The target is the glycine cleavage system H protein.

Target sequence: MNFPQNLKYTNEHEWIRVEGDIAYVGITDYAQEQLGDIVFVDIPTVGETLEAGETFGTIEVVKTISDLFLPLAGEILEQNEALEENPELVNKDPYGEGWLIKMKPADASAAEDLLDAEAYKAVVNG

Starting binder sequence: SSERERMIEQLRESLEHVSRLERRLERQLRKPGIPPSKRERIEMVIEEIEEYMRELRRQLEELQRQ

Predicted starting complex, target first:
């Protein structure tokens, strides 16, 4: 199970990577393993500004639809277009090519309040 | 009985979900130029959906007989 040290995490198994004024968001290796094969990723919120903890999209597997919760308040700039054709990238490379959205955080420093890799590892093992 | 009715409604909602998912996947199979490995993956998921739908229908029938 991989827990990159350069990311912040939520209790709902999202990760966020802040890169200056923008950030990338995805689901963790643990989350994709628990969900199974990803069939569709739907991000209807591109262009919207949401609060932290709001649903920004859904992941669809055979048995269920799982909500995706925004780690930080901000604007949803883009969805990962590769997932339309290759949703399995979320399973194969959740921290890399399997990213879900690019966003502009309202306050990037708020990421300091999210879980680091050690704290998130404790959630998974908990 | 309201518990039973709620369970029946949840099963019907699940059947609607997987039916919509199957139709969406079938549309993807009809796209020109789909790579063989992607076709095979989608076909495997469709088979899983159909198996799950049979299970949901079985459960629904059982609850409706009670």
């Amino acid at each position: 199970m991989n827990f990159p040290q350069n990311l912040k995490y939520t209790n709902e198994h999202e990760w966020i990577r802040v890169e200056g004024d923008i950030a990338y968001v995805g689901i963790t290796d643990y989350a994709q393993e628990q969900l199974g094969d990803i069939v569709f990723v739907d991000i209807p919120t591109v262009g919207e500004t949401l609060e932290a903890g709001e649903t920004f999209g859904t992941i669809e597997v055979v048995k269920t639809i799982s909500d995706l919760f925004l780690p930080l308040a901000g604007e949803i700039l883009e969805q990962n277009e590769a997932l339309e054709e290759n949703p399995e990238l979320v399973n194969k490379d959740p921290y890399g090519e399997g990213w879900l959205i690019k966003m502009k955080p309202a306050d990037a420093s708020a990421a300091e309040d999210l879980l680091d890799a050690e704290a998130y590892k404790a959630v998974v093992n908990g | 009985s309201s518990e039973r009715e709620r369970m029946i409604e949840q099963l019907r909602e699940s059947l609607e979900h997987v039916s919509r998912l199957e139709r969406r996947l079938e549309r993807q199979l009809r796209k020109p130029g789909i790579p063989p490995s992607k076709r095979e993956r989608i076909e495997m998921v469709i088979e899983e959906i159909e198996e799950y739908m049979r299970e949901l229908r079985r459960q629904l029938e059982e609850l409706q007989r009670q």

All structures and binding effects here are computed predictions, not measurements.

## Variant 1

Problem: How does Arg24Gln+Arg41Asn affect the starting binder, the first incumbent?

Solution: It gives a poorer predicted binder. Binder Arg24 lies against target Phe40 and forms salt bridges with Asp42 and Glu60, while binder Arg41 pairs with target Glu88 and hydrogen-bonds to the Ile38 backbone. The variant cannot be placed reliably. Lost charge pairing may be responsible, but the substitutions' effects cannot be separated here.

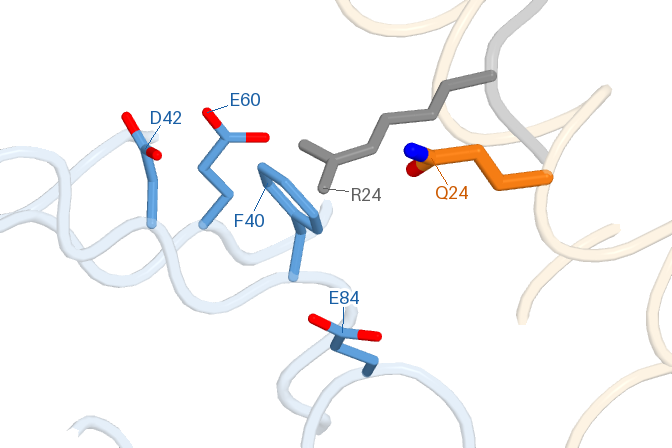
Arg24Gln near target Phe40, Asp42 and Glu60, with the old side chain gray, the new one orange and target residues blue. Only one of the repeated predictions is pictured each time, with dashes for its possible hydrogen bonds; a bond that most other predictions lack is treated as absent in the text.

## Variant 2

Problem: What follows from Val18Tyr+Ile49Trp, one substitution in each helix?

Solution: The result is a much poorer predicted binder. Binder Val18 grazes target Val62, a loop residue against which binder Ile49 rests. No dependable binding arrangement emerges, suggesting that the aromatic rings together are too bulky there.

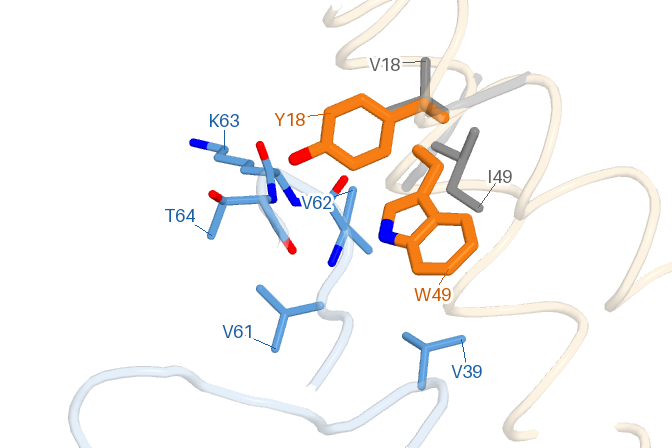
Val18Tyr+Ile49Trp overlaid on the incumbent's pose, near target Val39, Val62 and Lys63.

## Variant 3

Problem: What does Gln28Met do in the first helix?

Solution: It makes neither a better nor a poorer predicted binder, so Gln28 stays. Either side chain lies against target Phe40, a contact that apparently does not need the amide.

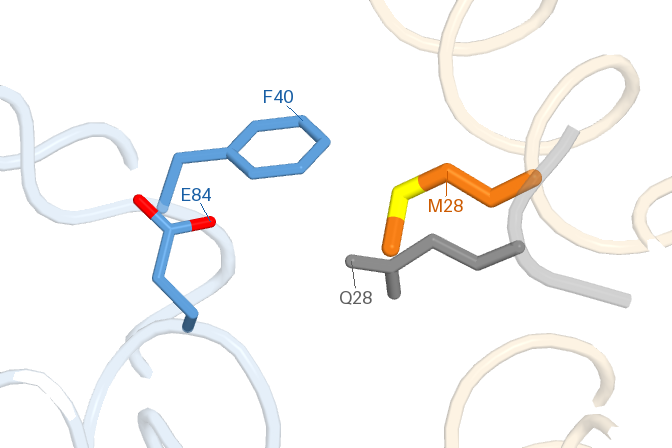
Gln28Met beside target Phe40 and Glu84.

## Variant 4

Problem: How does Lys38Asp, in the second helix, fare?

Solution: This variant is a poorer predicted binder. Binder Lys38 rests on target Glu85 and forms a salt bridge with it. With aspartate the pose is uncertain, plausibly because this acidic patch repels another carboxylate.

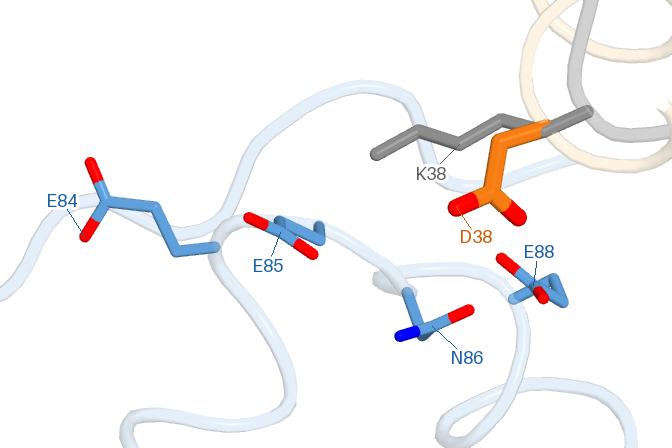
Lys38Asp near target Glu84, Glu85 and Glu88.

## Variant 5

Problem: How does Lys38Tyr fare at the same position?

Solution: A much better predicted binder results and becomes the incumbent. Tyr38 gives up the salt bridge but still lies against target Glu85, and it hydrogen-bonds to the backbone of target Glu84. Binder Pro35 also settles onto Glu85. These contacts appear to outweigh a charge pair, which is often worth little when exposed to water.

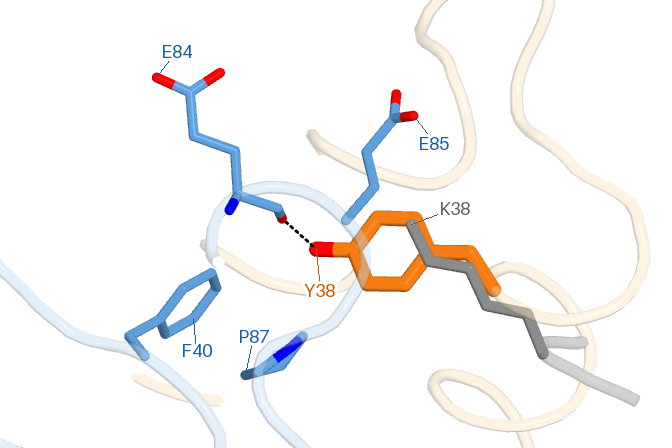
Lys38Tyr with target Phe40, Glu84, Glu85 and Pro87.

## Variant 6

Problem: What is the effect of His17Trp in the first helix?

Solution: It yields a much poorer predicted binder. Binder His17 nestles against target Glu60, Thr64 and Ile65 and hydrogen-bonds to the Val62 backbone. The variant has no clear placement, perhaps because the larger indole cannot fit while preserving that bond.

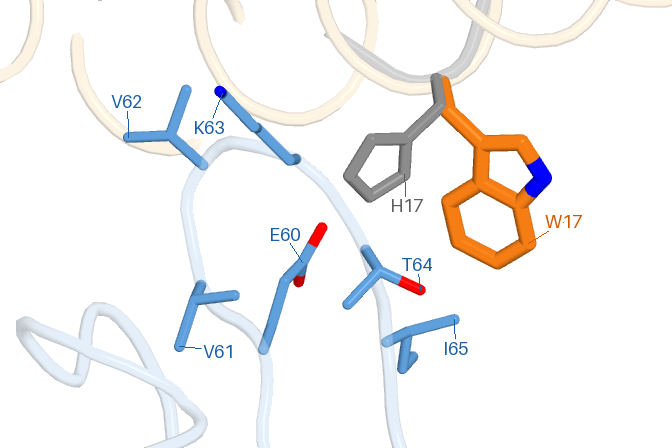
His17Trp overlaid on the incumbent's pose, beside target Glu60 through Ile65.

## Variant 7

Problem: What does Arg24Gln do on its own?

Solution: The design becomes a much poorer predicted binder. Neutral glutamine cannot reproduce arginine's salt bridges to target Asp42 and Glu60, and it offers less length to lay across Phe40. The modelled complex is unreliable, so these losses are inferred.

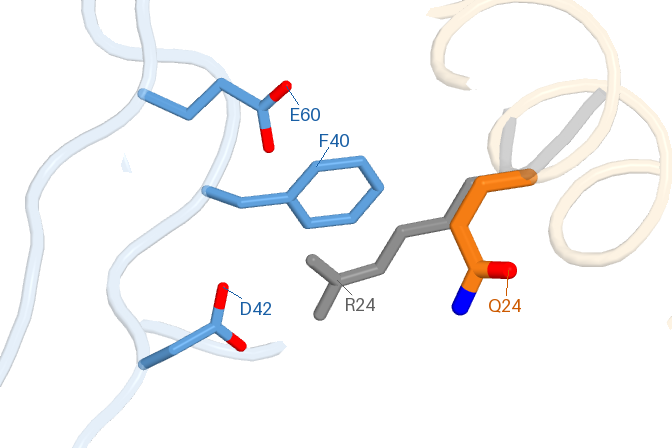
Arg24Gln overlaid on the incumbent's pose, with target Phe40, Asp42 and Glu60.

## Variant 8

Problem: How does the design respond to Leu21Pro?

Solution: It is a much poorer predicted binder. Binder Leu21 sits against target Phe40, Glu60 and Val62. Proline has less reach and lacks the backbone hydrogen a helix needs, either of which could explain why no settled pose is found.

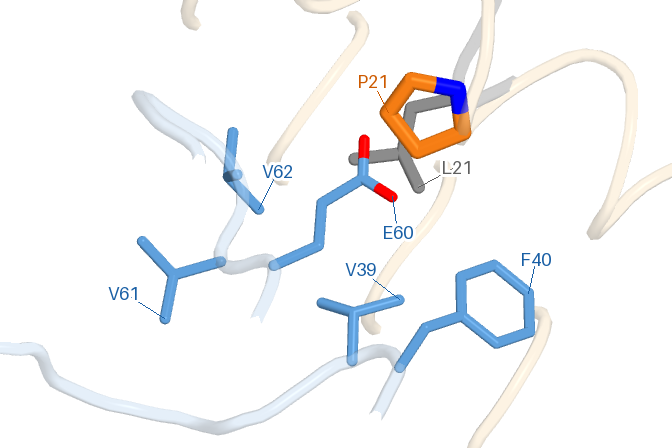
Leu21Pro overlaid on the incumbent's pose, near target Phe40, Glu60 and Val62.

## Variant 9

Problem: What comes of Leu21Ile+Leu25Tyr, on neighboring helical turns?

Solution: The pair makes a much poorer predicted binder. Binder Leu25 covers target Val39 and Phe40, continuing the nonpolar surface of binder Leu21. The variant's position on the target is unclear. Isoleucine's branching near the backbone, tyrosine's bulk or both may spoil the fit.

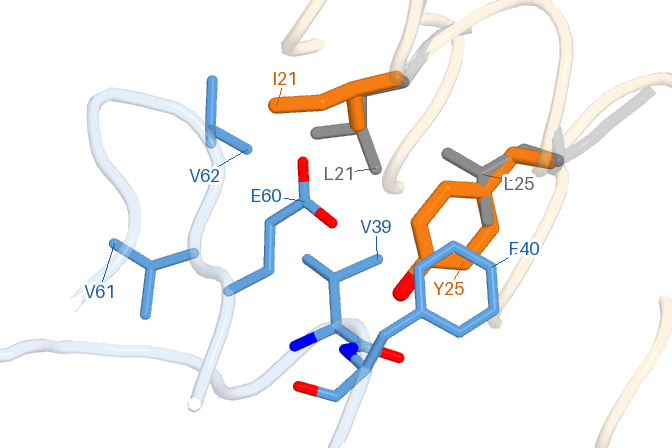
Leu21Ile+Leu25Tyr overlaid on the incumbent's pose, near target Val39, Phe40 and Glu60.

## Variant 10

Problem: What happens with His17Arg?

Solution: This is a better predicted binder and the new incumbent. Arg17 forms a salt bridge with target Glu60, hydrogen-bonds to the backbones of Val61, Val62 and Lys63, and stays against Thr64 and Ile65. Its charged, donor-rich tip seems well suited to a loop beside an acid.

Elsewhere, binder Arg41 gains contact with target Pro87, and binder Tyr52 with target Val62. Binder Leu21 leaves Val62, and binder Arg24 loses its bridge to Glu60.

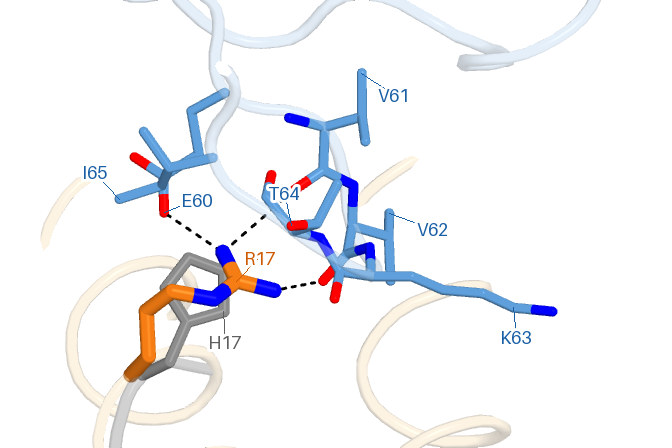
His17Arg beside target Glu60 through Ile65.

## Variant 11

Problem: What does Glu40Ala do in the second helix?

Solution: It produces a much poorer predicted binder. Neither side chain touches the target consistently, so the contacts do not explain the result.

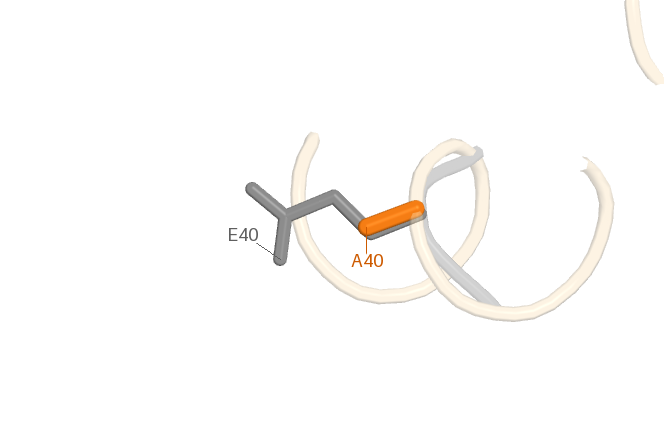
Glu40Ala, with no target residue close enough to draw.

## Variant 12

Problem: How does Val18Ala compare with the incumbent?

Solution: It is a much poorer predicted binder. The light touch on target Val62 disappears, and binder Arg17 loses its hydrogen bond to the target Lys63 backbone. Valine's bulk may help seat the helix against this loop.

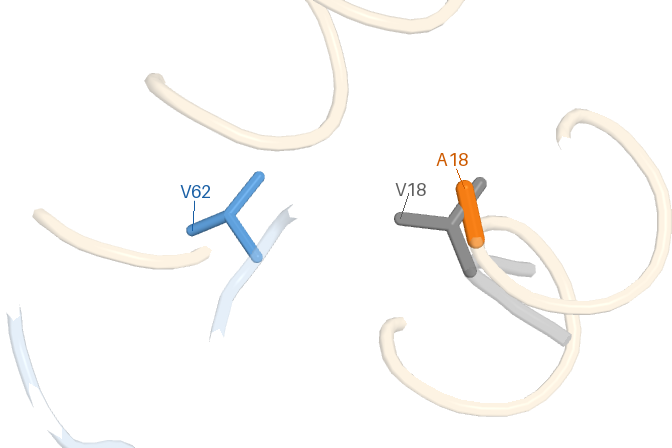
Val18Ala beside target Val62.

## Variant 13

Problem: What is the effect of Leu21His?

Solution: A much poorer predicted binder emerges. Binder Leu21 now rests on target Phe40 and Glu60, and with histidine no trustworthy complex is modelled. A flat, polar ring probably substitutes badly for leucine's nonpolar shape.

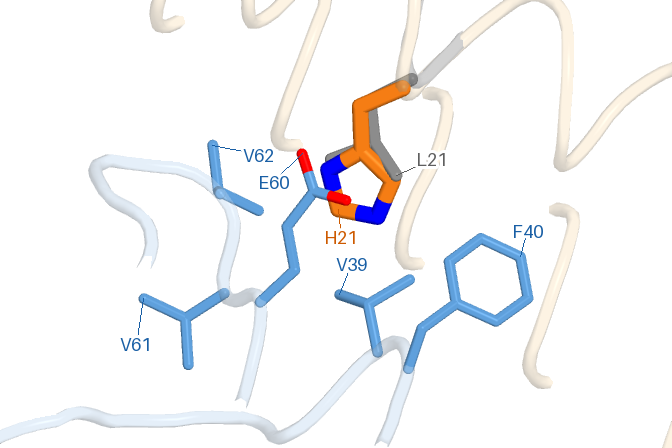
Leu21His overlaid on the incumbent's pose, near target Val39, Phe40 and Glu60.

## Variant 14

Problem: What follows from Val18Leu+Ile49Val?

Solution: The variant is a comparable predicted binder and is not kept. Both new side chains lie against target Val62, so growth at one position may offset shrinkage at the other. Binder Lys31 gains a salt bridge to target Glu84, while binder Leu25 loses contact with target Val39.

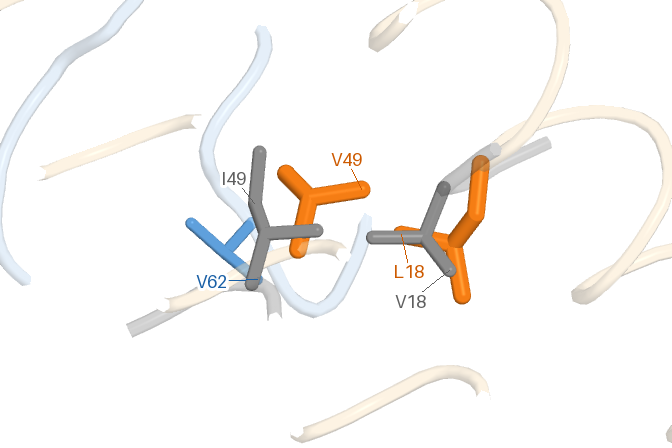
Val18Leu+Ile49Val around target Val62.

## Variant 15

Problem: How does Arg17His+Tyr52Arg fare?

Solution: Together they give a much poorer predicted binder. The substitutions remove binder Arg17, which bonds to target Glu60 and the adjoining backbone, and binder Tyr52, whose ring covers target Val62 and Lys63. The new pose is doubtful. Variant 10 suggests that restoring histidine contributes, but the share of Tyr52Arg is unknown.

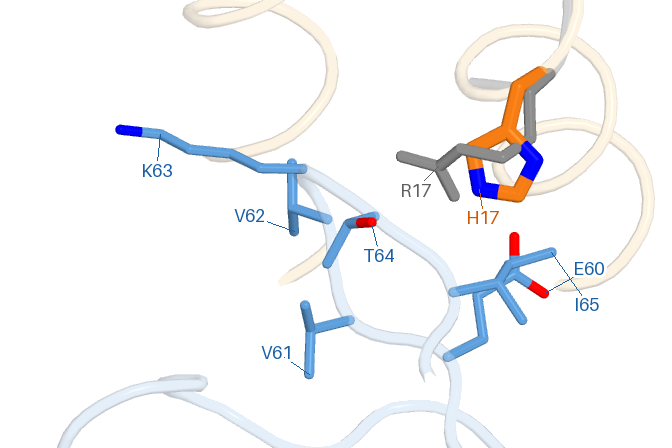
Arg17His overlaid on the incumbent's pose, beside target Glu60 through Ile65.

## Variant 16

Problem: What comes of Arg27Asp+Pro35Ser, in the first helix and the connecting loop?

Solution: The pair makes a better predicted binder, which becomes the incumbent. Binder position 27 has no lasting target contact before or after, and Ser35 only brushes target Glu85, where Pro35 rested. The contacts do not account for the gain, and neither substitution can be credited alone.

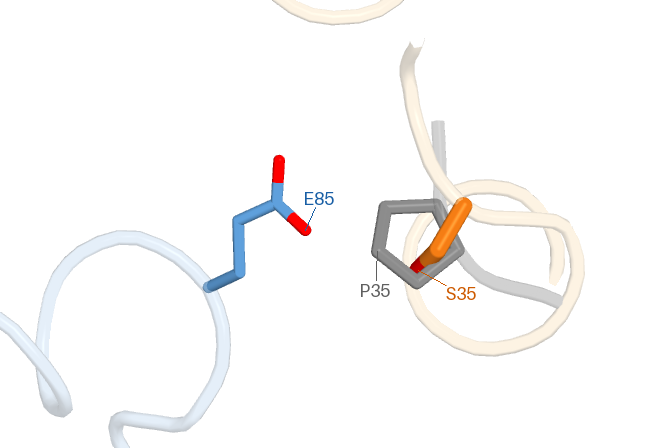
Pro35Ser beside target Glu85.

## Variant 17

Problem: What happens with Arg24Phe?

Solution: The outcome is a much poorer predicted binder. Binder Arg24 lies on target Phe40 and pairs with Asp42, whereas the variant finds no convincing placement. Since neither phenylalanine nor glutamine replaces it well, arginine's combination of reach and charge probably matters.

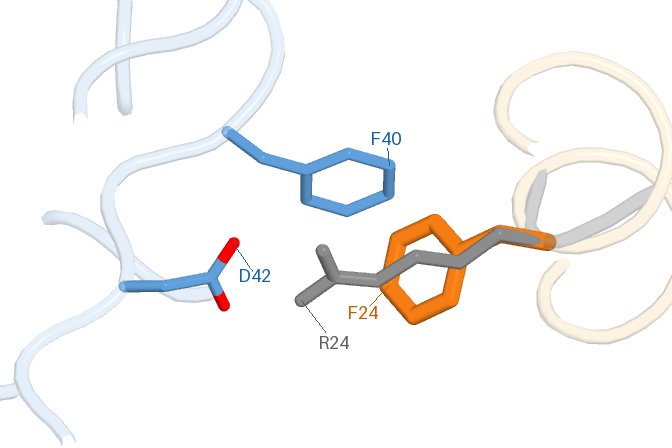
Arg24Phe overlaid on the incumbent's pose, with target Phe40 and Asp42.

## Variant 18

Problem: What does Met7Arg do early in the first helix?

Solution: As a predicted binder the design is about the same, and Met7 stays. Neither residue steadily contacts the target, consistent with a position outside the interface.

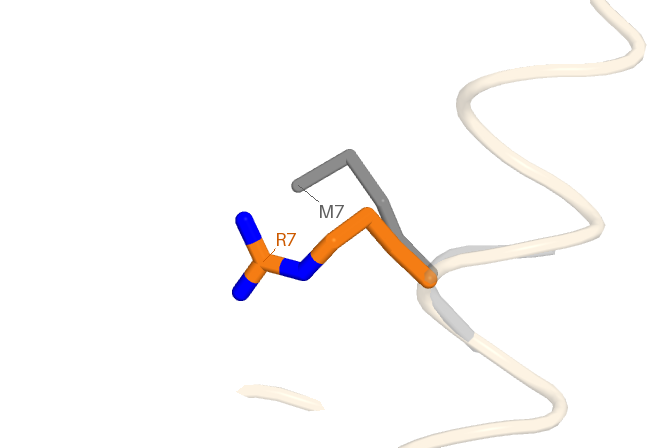
Met7Arg, with no target residue near enough to show.

## Variant 19

Problem: How does the design respond to Arg41Met?

Solution: It is a similar predicted binder, so the incumbent stands. Methionine loses arginine's salt bridge to target Glu88 and hydrogen bond to the Ile38 backbone, but leans on target Pro87. Nonpolar contact may compensate for the polar bonds.

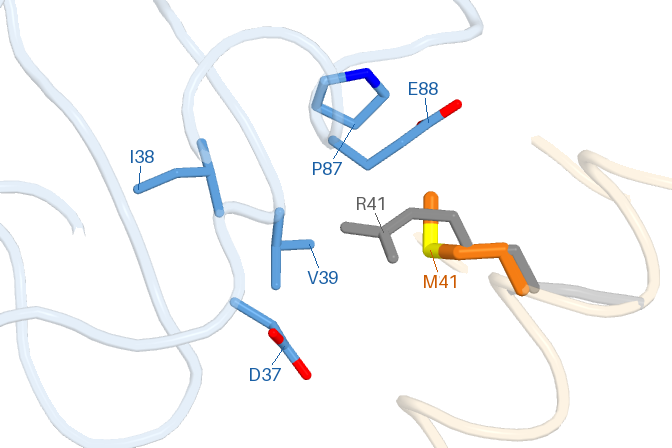
Arg41Met near target Ile38, Pro87 and Glu88.

## The final design

The best design is variant 16, which carries His17Arg+Arg27Asp+Pro35Ser+Lys38Tyr. It is a much better predicted binder than the start, and its interface is modelled with confidence.

Final binder sequence: SSERERMIEQLRESLERVSRLERRLEDQLRKPGISPSYRERIEMVIEEIEEYMRELRRQLEELQRQ

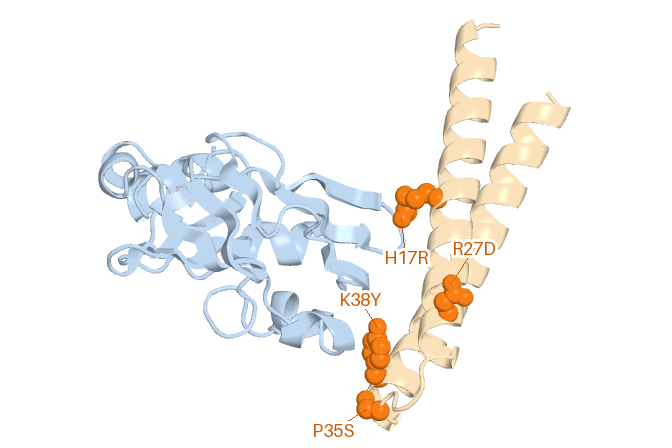
The final complex, with the target pale blue, the binder pale orange and side chains that differ from the start as orange spheres.

## What this target wants

On the binder's first helix, the predictions favor leucines flanked by arginines. Leu21 and Leu25 cover the target's Val39 and Phe40 patch, Arg24 reaches target Asp42, and Arg17 engages target Glu60 and the neighboring backbone.

On the second helix, they favor Tyr38 against target Glu84 and Glu85. Binder Val45 meets target Val39, and binder Val18, Ile49 and Tyr52 gather around target Val62, with medium aliphatic side chains preferred at 18 and 49. Methionine is tolerated at binder positions 28 and 41. Arg27Asp+Pro35Ser is favored as a pair, as is keeping binder Glu40, for reasons the contacts leave open.

In the binder, the predictions argue against tryptophan at 17, alanine at 18, proline or histidine at 21, glutamine or phenylalanine at 24, and aspartate at 38, as well as the combinations Val18Tyr+Ile49Trp, Leu21Ile+Leu25Tyr and Arg17His+Tyr52Arg.